The target is a DeoR family transcriptional regulator from Enterobacteriaceae, possibly a single domain of it.

Target sequence: MAKPSTSLLKRRLDIAEIVRKNGEIKVDDLAEMLAVSGVTIRNDLNYLEQQGYLKRSFGVAIYTAQAGAPV

The binder is an antibody Fv, with each chain numbered sequentially.

Starting design: VH: EVQLVESGGGLVKPGGSLRLSCAASGYTIYDYSTHWVRQAPGKGLEWIGYINLKFGYKHYNEKFKTRFTISVDKAKNSAYLQMNSLRAEDTAVYYCTRWNKDLAAFDYWGQGTLVTVSS VL: DIQMTQSPSSLSASVGDRVTITCRASEDIFGDLAWYQQKPGKVPKLLIYDASSLQTGVPSRFSGTGSGTDYTLTISSLQPEDVATYFCQQLLAHPFTFGQGTKLEIK

Predicted starting complex, target first:
């Protein structure tokens, strides 16, 4: 049985995956793609940047290999 | 003027299938995500899912994921909801609606189309 | 899923009354909340977006406030045409969930 989504965690994992696959993506495109507000996306990106999964720069989220450290 | 018009509702037996249409006018459906929402008689609203054709992205409420499919035909400026394995509890008015990124909300709704699932 | 709980479920009030409807989210939704009006036999109509912003064409007697988990729709002076069911909706995360509705009637 498929488990119900955990709201915030699932969205943040989805964003991290989208950024990884694209290398970089505009914040506005993420908001439109996921049908959530730009404020919501920016808050998620701040969290993910603090955790080291990506870097924010001038309205763009950029995947960073340093944050993801080789495993 | 922005309008959404649903069609294709009707009476169907349990286990049956039905395809609903949502014709958009006054805007290009490709430029917005189209969401489906239903309202059982005397009940609240329940979000079904959406497709954003521009980004090739879609997401369904897990409750419907295995039985319902949303698609868009850009040439006809229309969205569709394919419903399979219908049950009595799927009886509802089905709305299509447009998500507006500038508002972060659903700004236009169709009039709805009634689906009745009954023996 | 984020659960949305509206209060009250139904309400009777007189023309001219101040009406307050509340909506509580099961977790912080950061102001990503909309209010809809559904008059009897009609489709939902957007009233308030972003918790407090008034949609174009909506009378100024409607207002929205709130933050975190607690949000409020207020009608400052109830009019006869405001008879409807009012729904809140969180737009933070999929699945986008609605409150169960508040049915507003005139005494």
């Amino acid at each position: 049985m498929a488990k119900p989504s955990t709201s915030l965690l699932k969205r943040r994992l989805d964003i991290a995956e989208i950024v990884r696959k694209n290398g970089e993506i505009k914040v506005d495109d993420l908001a439109e793609m996921l049908a959530v507000s730009g404020v919501t996306i920016r808050n998620d990106l701040n969290y993910l940047e603090q955790q080291g999964y990506l870097k924010r720069s001038f309205g763009v989220a950029i995947y960073t290999a340093q944050a993801g450290a080789p495993v | 003027e922005v309008q959404l018009v649903e069609s294709g509702g009707g009476l169907v037996k349990p286990g049956g299938s039905l395809r609903l249409s949502c014709a958009a006018s006054g805007y290009t459906i490709y430029d917005y995500s189209t969401h489906w929402v239903r309202q059982a008689p005397g009940k609240g609203l329940e979000w079904i899912g959406y497709i954003n054709l521009k980004f090739g992205y879609k997401h369904y409420n897990e409750k419907f994921k295995t039985r319902f499919t949303i698609s868009v035909d850009k040439a006809k400026n229309s969205a569709y909801l394919q419903m399979n394995s219908l049950r009595a509890e799927d009886t509802a008015v089905y709305y299509c609606t447009r998500w507006n990124k500038d508002l972060a909300a659903f700004d236009y709704w169709g009039q709805g189309t009634l689906v009745t699932v009954s023996s | 899923d984020i659960q949305m709980t509206q209060s009250p479920s139904s309400l009777s009030a007189s023309v001219g009354d101040r009406v307050t409807i509340t909506c509580r989210a099961s977790e912080d939704i950061f102001g990503d909340l909309a209010w809809y009006q559904q008059k009897p036999g009609k489709v939902p109509k957007l009233l308030i977006y972003d918790a407090s912003s008034l949609q174009t064409g909506v009378p100024s007697r409607f207002s929205g406030t709130g933050s975190g988990t607690d949000y409020t729709l207020t009608i400052s002076s109830l009019q006869p045409e405001d008879v409807a069911t009012y729904f809140c909706q969180q737009l933070l995360a999929h699945p986008f969930t609605f409150g169960q509705g508040t049915k507003l009637e005139i005494k």

The site runs from the target's acidic Asp29 and Glu32, through nonpolar Met33, Leu34, Ala35 and Val36, to Ser37 and Thr40, and includes Ser7, Leu8 and Arg11 on a nearby helix. Binder residues are marked heavy or light; all others belong to the target. All structures and binding outcomes here are computed, not measured. Each mutant is compared with the template, the best design so far.

## Mutant 1

Changing heavy tyrosine 50 to serine and light leucine 91 to aspartate is predicted to be severely damaging. No reliable complex emerges. In the template, heavy Tyr50 hydrogen-bonds to the Met33 backbone and lies against Ala35, while light Leu91 grazes Ala35 and Val36. Losing the ring or adding charge beside this nonpolar loop could be responsible.

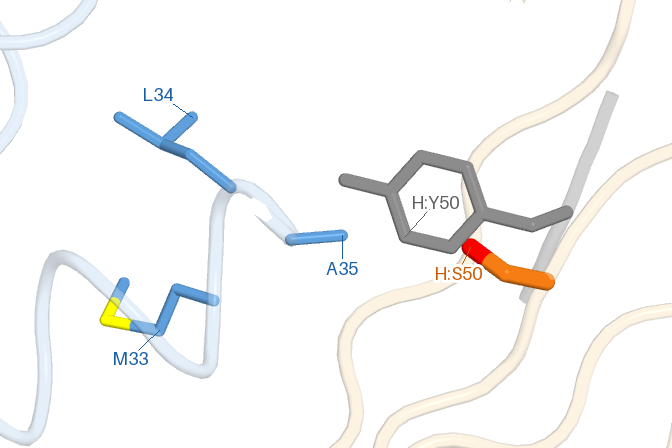
Heavy tyrosine 50 (gray) to serine (orange), with target Met33, Leu34 and Ala35 (blue). These views use one predicted model apiece and draw its polar contacts as dashes; a bond that most other predictions lack is treated as absent in the text.

## Mutant 2

Heavy tyrosine 32 to histidine with light leucine 92 to tyrosine gives a better predicted binder. Light Tyr92 keeps leucine's backbone hydrogen bond to Arg11 and contact with Thr40, adding packing and a second hydrogen bond with Arg11. Heavy residue 32 makes no persistent contact, so the light-chain ring is the likelier contributor. This mutant becomes the template.

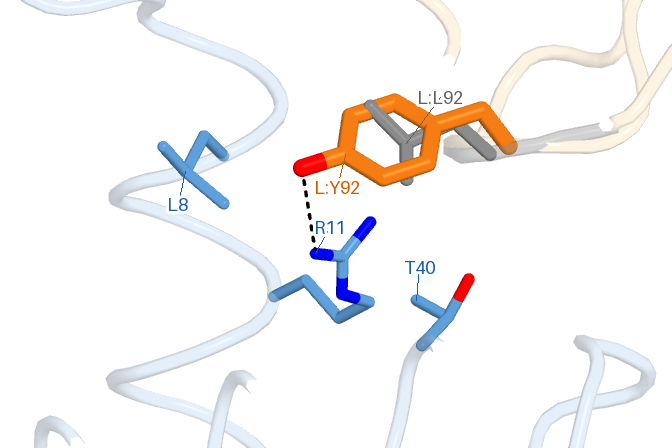
Light leucine 92 to tyrosine, near Leu8, Arg11 and Thr40.

## Mutant 3

Heavy tyrosine 50 to threonine, heavy tyrosine 57 to methionine, light leucine 91 to isoleucine and light phenylalanine 96 to leucine make a much poorer predicted binder. Its placement is uncertain. Three rings that covered Met33 through Val36 disappear together, probably leaving that stretch poorly enclosed.

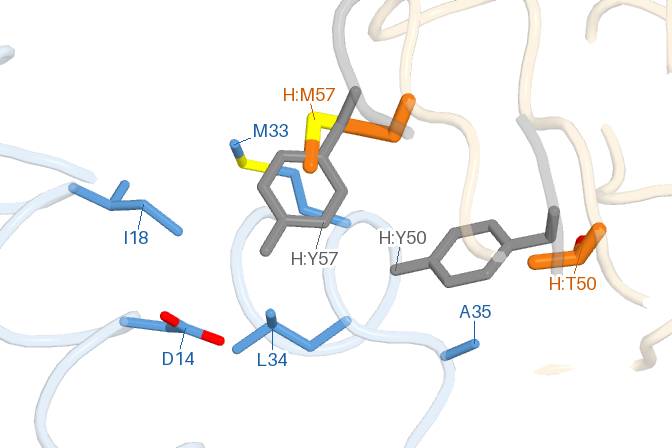
Heavy tyrosine 57 to methionine and tyrosine 50 to threonine, near Met33, Leu34 and Ala35.

## Mutant 4

Heavy lysine 101 to arginine with light alanine 93 to valine is predicted to be tolerated. Arginine touches Asp28, Ala31 and Glu32, and valine meets Ser7 more fully. New hydrogen bonds elsewhere appear to offset the loss of both Glu32 salt bridges and one bond to Arg11. The template stays.

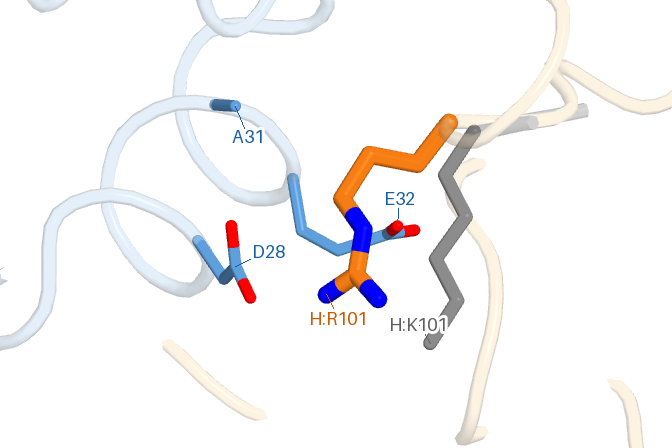
Heavy lysine 101 to arginine, beside Asp28, Ala31 and Glu32.

## Mutant 5

Heavy asparagine 52 to histidine, heavy phenylalanine 55 to threonine, heavy alanine 104 to histidine and light phenylalanine 96 to isoleucine are together predicted to be highly damaging. No dependable binding geometry results. Histidine may crowd Ser37 where alanine fitted, and the smaller replacements may uncover Met33, Ala35 and Val36.

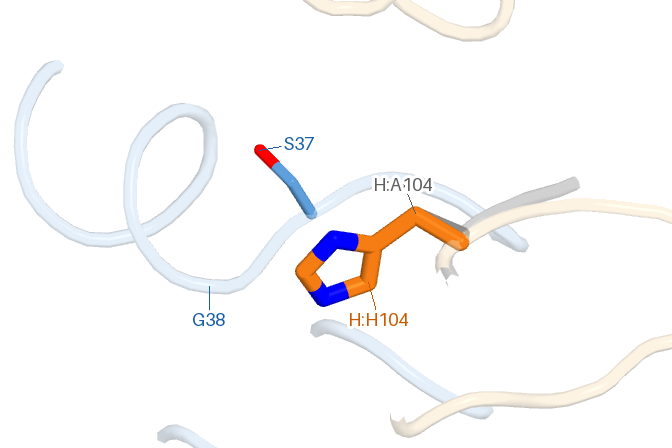
Heavy alanine 104 to histidine, beside Ser37 and Gly38.

## Mutant 6

With heavy lysine 54 to glutamate and light tyrosine 92 to glutamine, the Fv is a far poorer predicted binder. A salt bridge to Glu32 gives way to neighbouring negative charges, which should repel. Glutamine keeps only the backbone bond to Arg11, losing the ring's packing against Arg11 and Thr40.

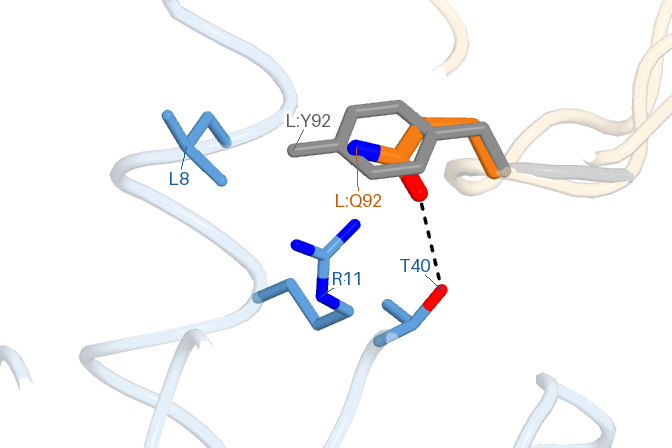
Light tyrosine 92 to glutamine, near Leu8, Arg11 and Thr40.

## Mutant 7

Heavy lysine 54 to aspartate plus light tyrosine 92 to phenylalanine is predicted to be very damaging. Phenylalanine preserves the packing and reaches Leu8, although one bond to Arg11 goes. Suspicion falls on aspartate, which sits near the like-charged Glu32; heavy Phe55 also loses touch with that glutamate.

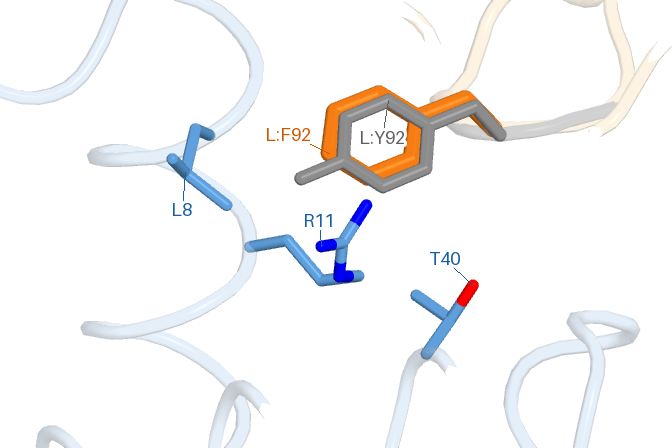
Light tyrosine 92 to phenylalanine, with Leu8, Arg11 and Thr40.

## Mutant 8

Predicted binding is essentially unchanged by light aspartate 32 to glutamate and light tyrosine 92 to phenylalanine. Glutamate hydrogen-bonds to Ser37 as well as Thr40, and phenylalanine behaves as before. The tyrosine hydroxyl thus seems dispensable, further implicating heavy Asp54 in the previous mutant. Neither replacement is kept.

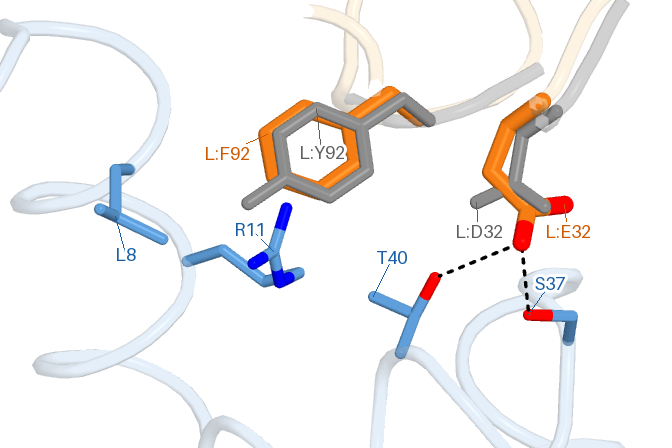
Light tyrosine 92 to phenylalanine and aspartate 32 to glutamate, near Arg11, Ser37 and Thr40.

## Mutant 9

Heavy lysine 54 to glycine and heavy tyrosine 57 to glycine yield a much poorer predicted binder, with no convincing complex. Glycine can neither pair with Glu32 nor cover Met33 and Leu34, and it may also loosen this antibody loop.

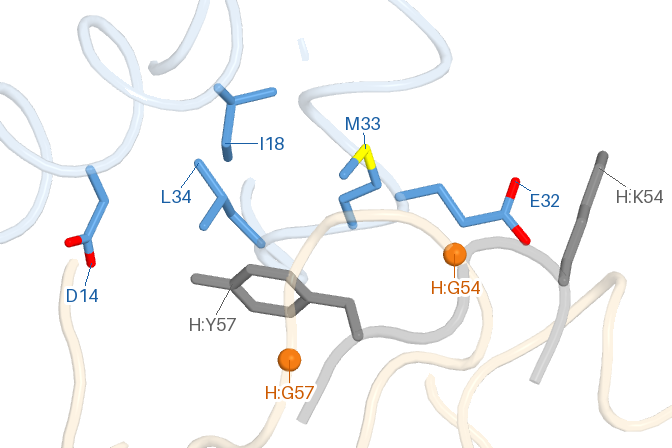
Heavy tyrosine 57 and lysine 54 to glycine, near Glu32, Met33 and Leu34.

## Mutant 10

Heavy threonine 28 to serine, heavy asparagine 100 to serine, light phenylalanine 30 to serine and light alanine 93 to valine are jointly predicted to be advantageous. Valine rests against Ser7 and Leu8, where alanine had only glancing contacts. However, it brought no net gain in mutant 4, the three serines make no lasting contact, and some contacts with Glu32 and Arg11 lapse. The interface alone does not explain the improvement. All four replacements enter the template.

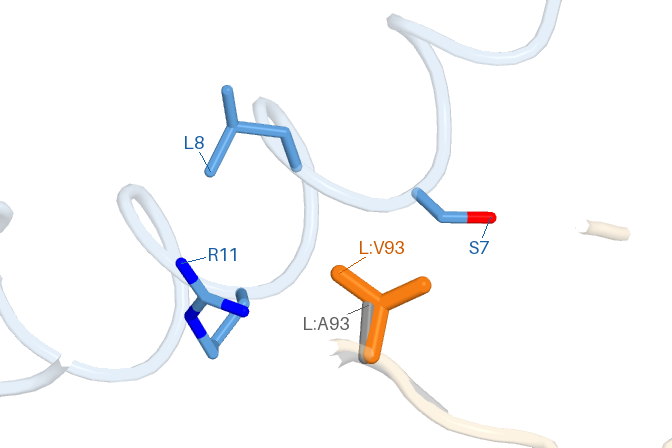
Light alanine 93 to valine, beside Ser7, Leu8 and Arg11.

## Mutant 11

Heavy asparagine 52 to histidine, phenylalanine 55 to histidine, tyrosine 57 to methionine and tryptophan 99 to phenylalanine are predicted to be tolerated as a set. Heavy His52 hydrogen-bonds to Glu32, while the other three still cover Asp29, Met33, Ala35 and Val36. Their retained bulk may explain why losing the heavy Lys54 salt bridge and tryptophan's bond to Ala35 costs little. The template is unchanged.

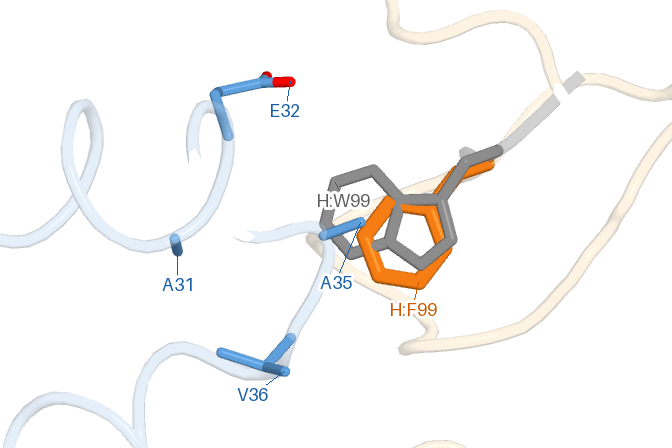
Heavy tryptophan 99 to phenylalanine, near Glu32, Ala35 and Val36.

## Mutant 12

A far poorer predicted binder results from heavy serine 33 to aspartate, heavy phenylalanine 55 to leucine, heavy tyrosine 57 to threonine and light tyrosine 92 to lysine. It cannot be positioned reliably. Plausible causes include reduced cover over Met33, an acid beside Ala35 and a positive charge near Arg11.

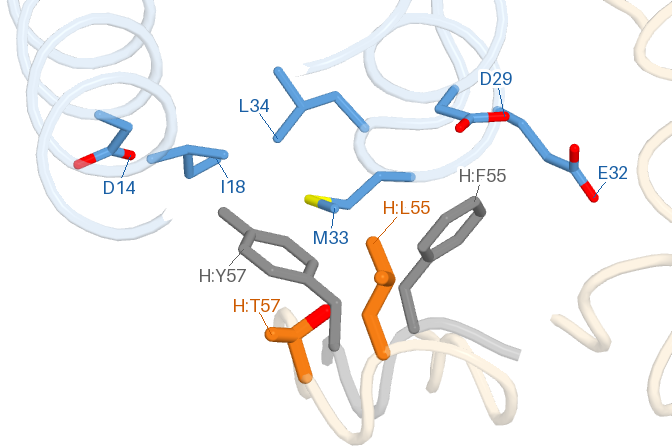
Heavy phenylalanine 55 to leucine and tyrosine 57 to threonine, overlaid on the template's pose near Glu32, Met33 and Leu34.

## Mutant 13

Heavy glycine 56 to aspartate with heavy lysine 101 to arginine makes an about equally good predicted binder. Aspartate forms no steady contact, and arginine lies against Asp28 and Glu32. Both salt bridges to Glu32 again vanish, suggesting that neither is essential. The template stands.

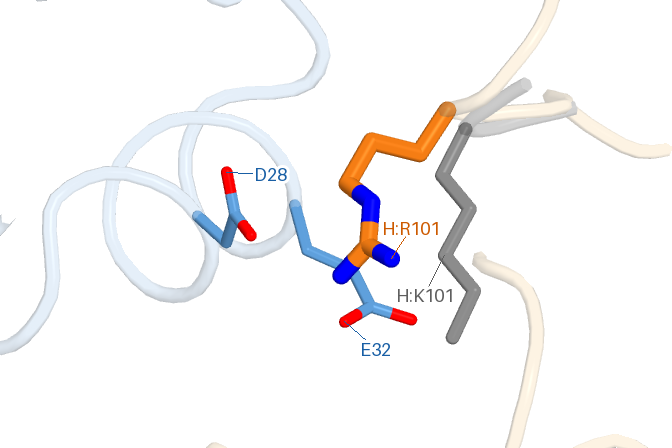
Heavy lysine 101 to arginine, with Asp28 and Glu32.

## Mutant 14

Heavy phenylalanine 55 to methionine, heavy tyrosine 57 to aspartate, light tyrosine 92 to phenylalanine and light phenylalanine 96 to leucine are predicted to be strongly damaging. The heavy replacements touch only Met33, light Leu96 scarcely reaches Ala35, and hydrogen bonds to the Glu32 and Ala35 backbones disappear. Since light Phe92 was tolerated earlier, thinner central packing is the likelier cause.

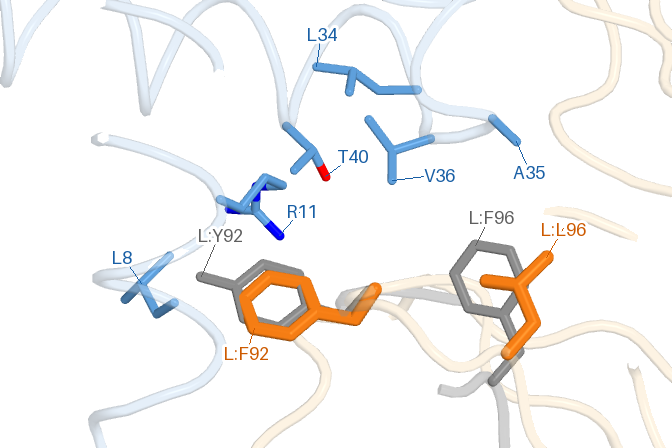
Light tyrosine 92 to phenylalanine and phenylalanine 96 to leucine, near Leu8, Ala35, Val36 and Thr40.

## Mutant 15

Heavy tyrosine 50 to alanine, heavy phenylalanine 55 to tyrosine, heavy tyrosine 57 to asparagine and light valine 93 to isoleucine produce a much poorer predicted binder. Heavy Tyr55 gains a hydrogen bond to Asp29, but alanine loses its hold on the target, asparagine releases Leu34 and isoleucine leaves Ser7. The added bond apparently cannot repay the lost packing.

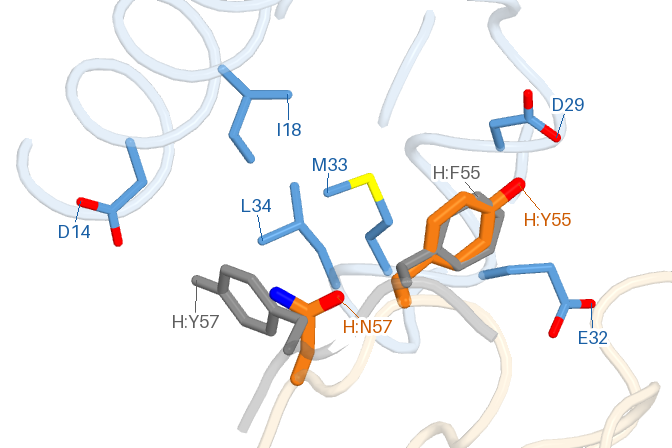
Heavy phenylalanine 55 to tyrosine and tyrosine 57 to asparagine, near Asp29, Met33 and Leu34.

## Mutant 16

Heavy aspartate 31 to threonine, heavy tyrosine 50 to phenylalanine, heavy tyrosine 57 to aspartate and light phenylalanine 96 to leucine are predicted to be damaging. Heavy Phe50 still covers Leu34 and Ala35 but cannot hydrogen-bond to Met33. Heavy Asp57 only brushes Met33, and the other two replacements make no stable contact. The surviving ring may explain why this setback is milder than the others.

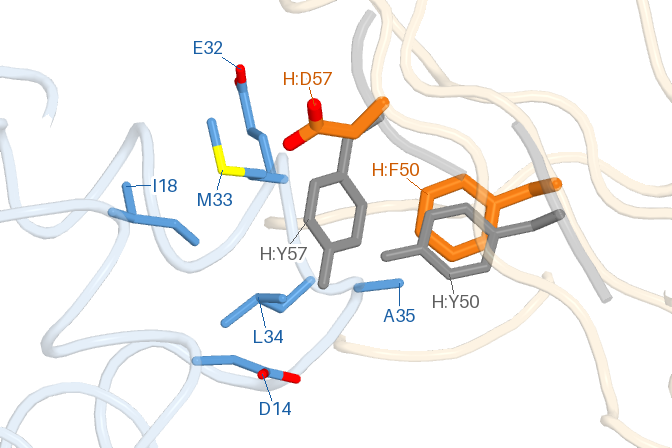
Heavy tyrosine 50 to phenylalanine and tyrosine 57 to aspartate, near Met33, Leu34 and Ala35.

## What the predictions favor

The best design is mutant 10, carrying heavy Ser28, His32 and Ser100 and light Ser30, Tyr92 and Val93. It is a much better predicted binder than the starting design, with moderate confidence in its modelled interface.

Final design: VH: EVQLVESGGGLVKPGGSLRLSCAASGYSIYDHSTHWVRQAPGKGLEWIGYINLKFGYKHYNEKFKTRFTISVDKAKNSAYLQMNSLRAEDTAVYYCTRWSKDLAAFDYWGQGTLVTVSS VL: DIQMTQSPSSLSASVGDRVTITCRASEDISGDLAWYQQKPGKVPKLLIYDASSLQTGVPSRFSGTGSGTDYTLTISSLQPEDVATYFCQQLYVHPFTFGQGTKLEIK

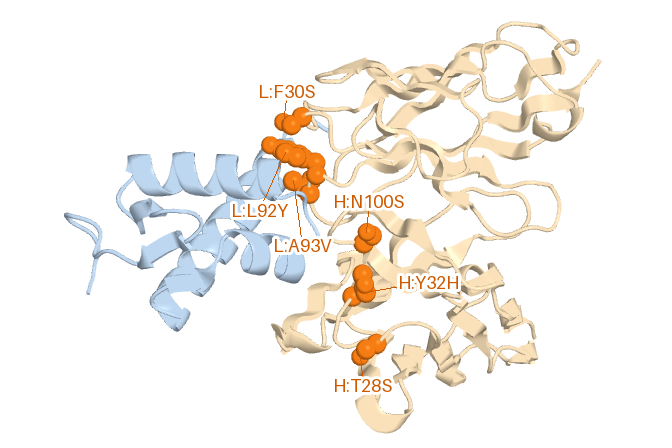
The final complex, with the target pale blue, the binder pale orange and changed side chains as orange spheres.

The predictions favor bulky, mostly aromatic cover over Met33 through Val36, supplied by heavy Tyr50, Phe55, Tyr57 and Trp99 and light Phe96. Every mutant altering heavy Tyr50 or light Phe96 fares worse, although neither is changed alone. Heavy positions 55, 57 and 99 accept histidine, methionine and phenylalanine, respectively, in combination.

Around this core, heavy Asn52 and light His94 hydrogen-bond to the target backbone, and light position 32 suits an acid facing Ser37 and Thr40. Light position 92 favors an aromatic ring beside Arg11 and Thr40, with valine at 93 fitting against Ser7 and Leu8. Near Glu32, avoiding an acid at heavy 54 appears more important than preserving any salt bridge. Small or acidic side chains at heavy 57, and the removal of several central rings for smaller aliphatic or polar residues, are also best avoided.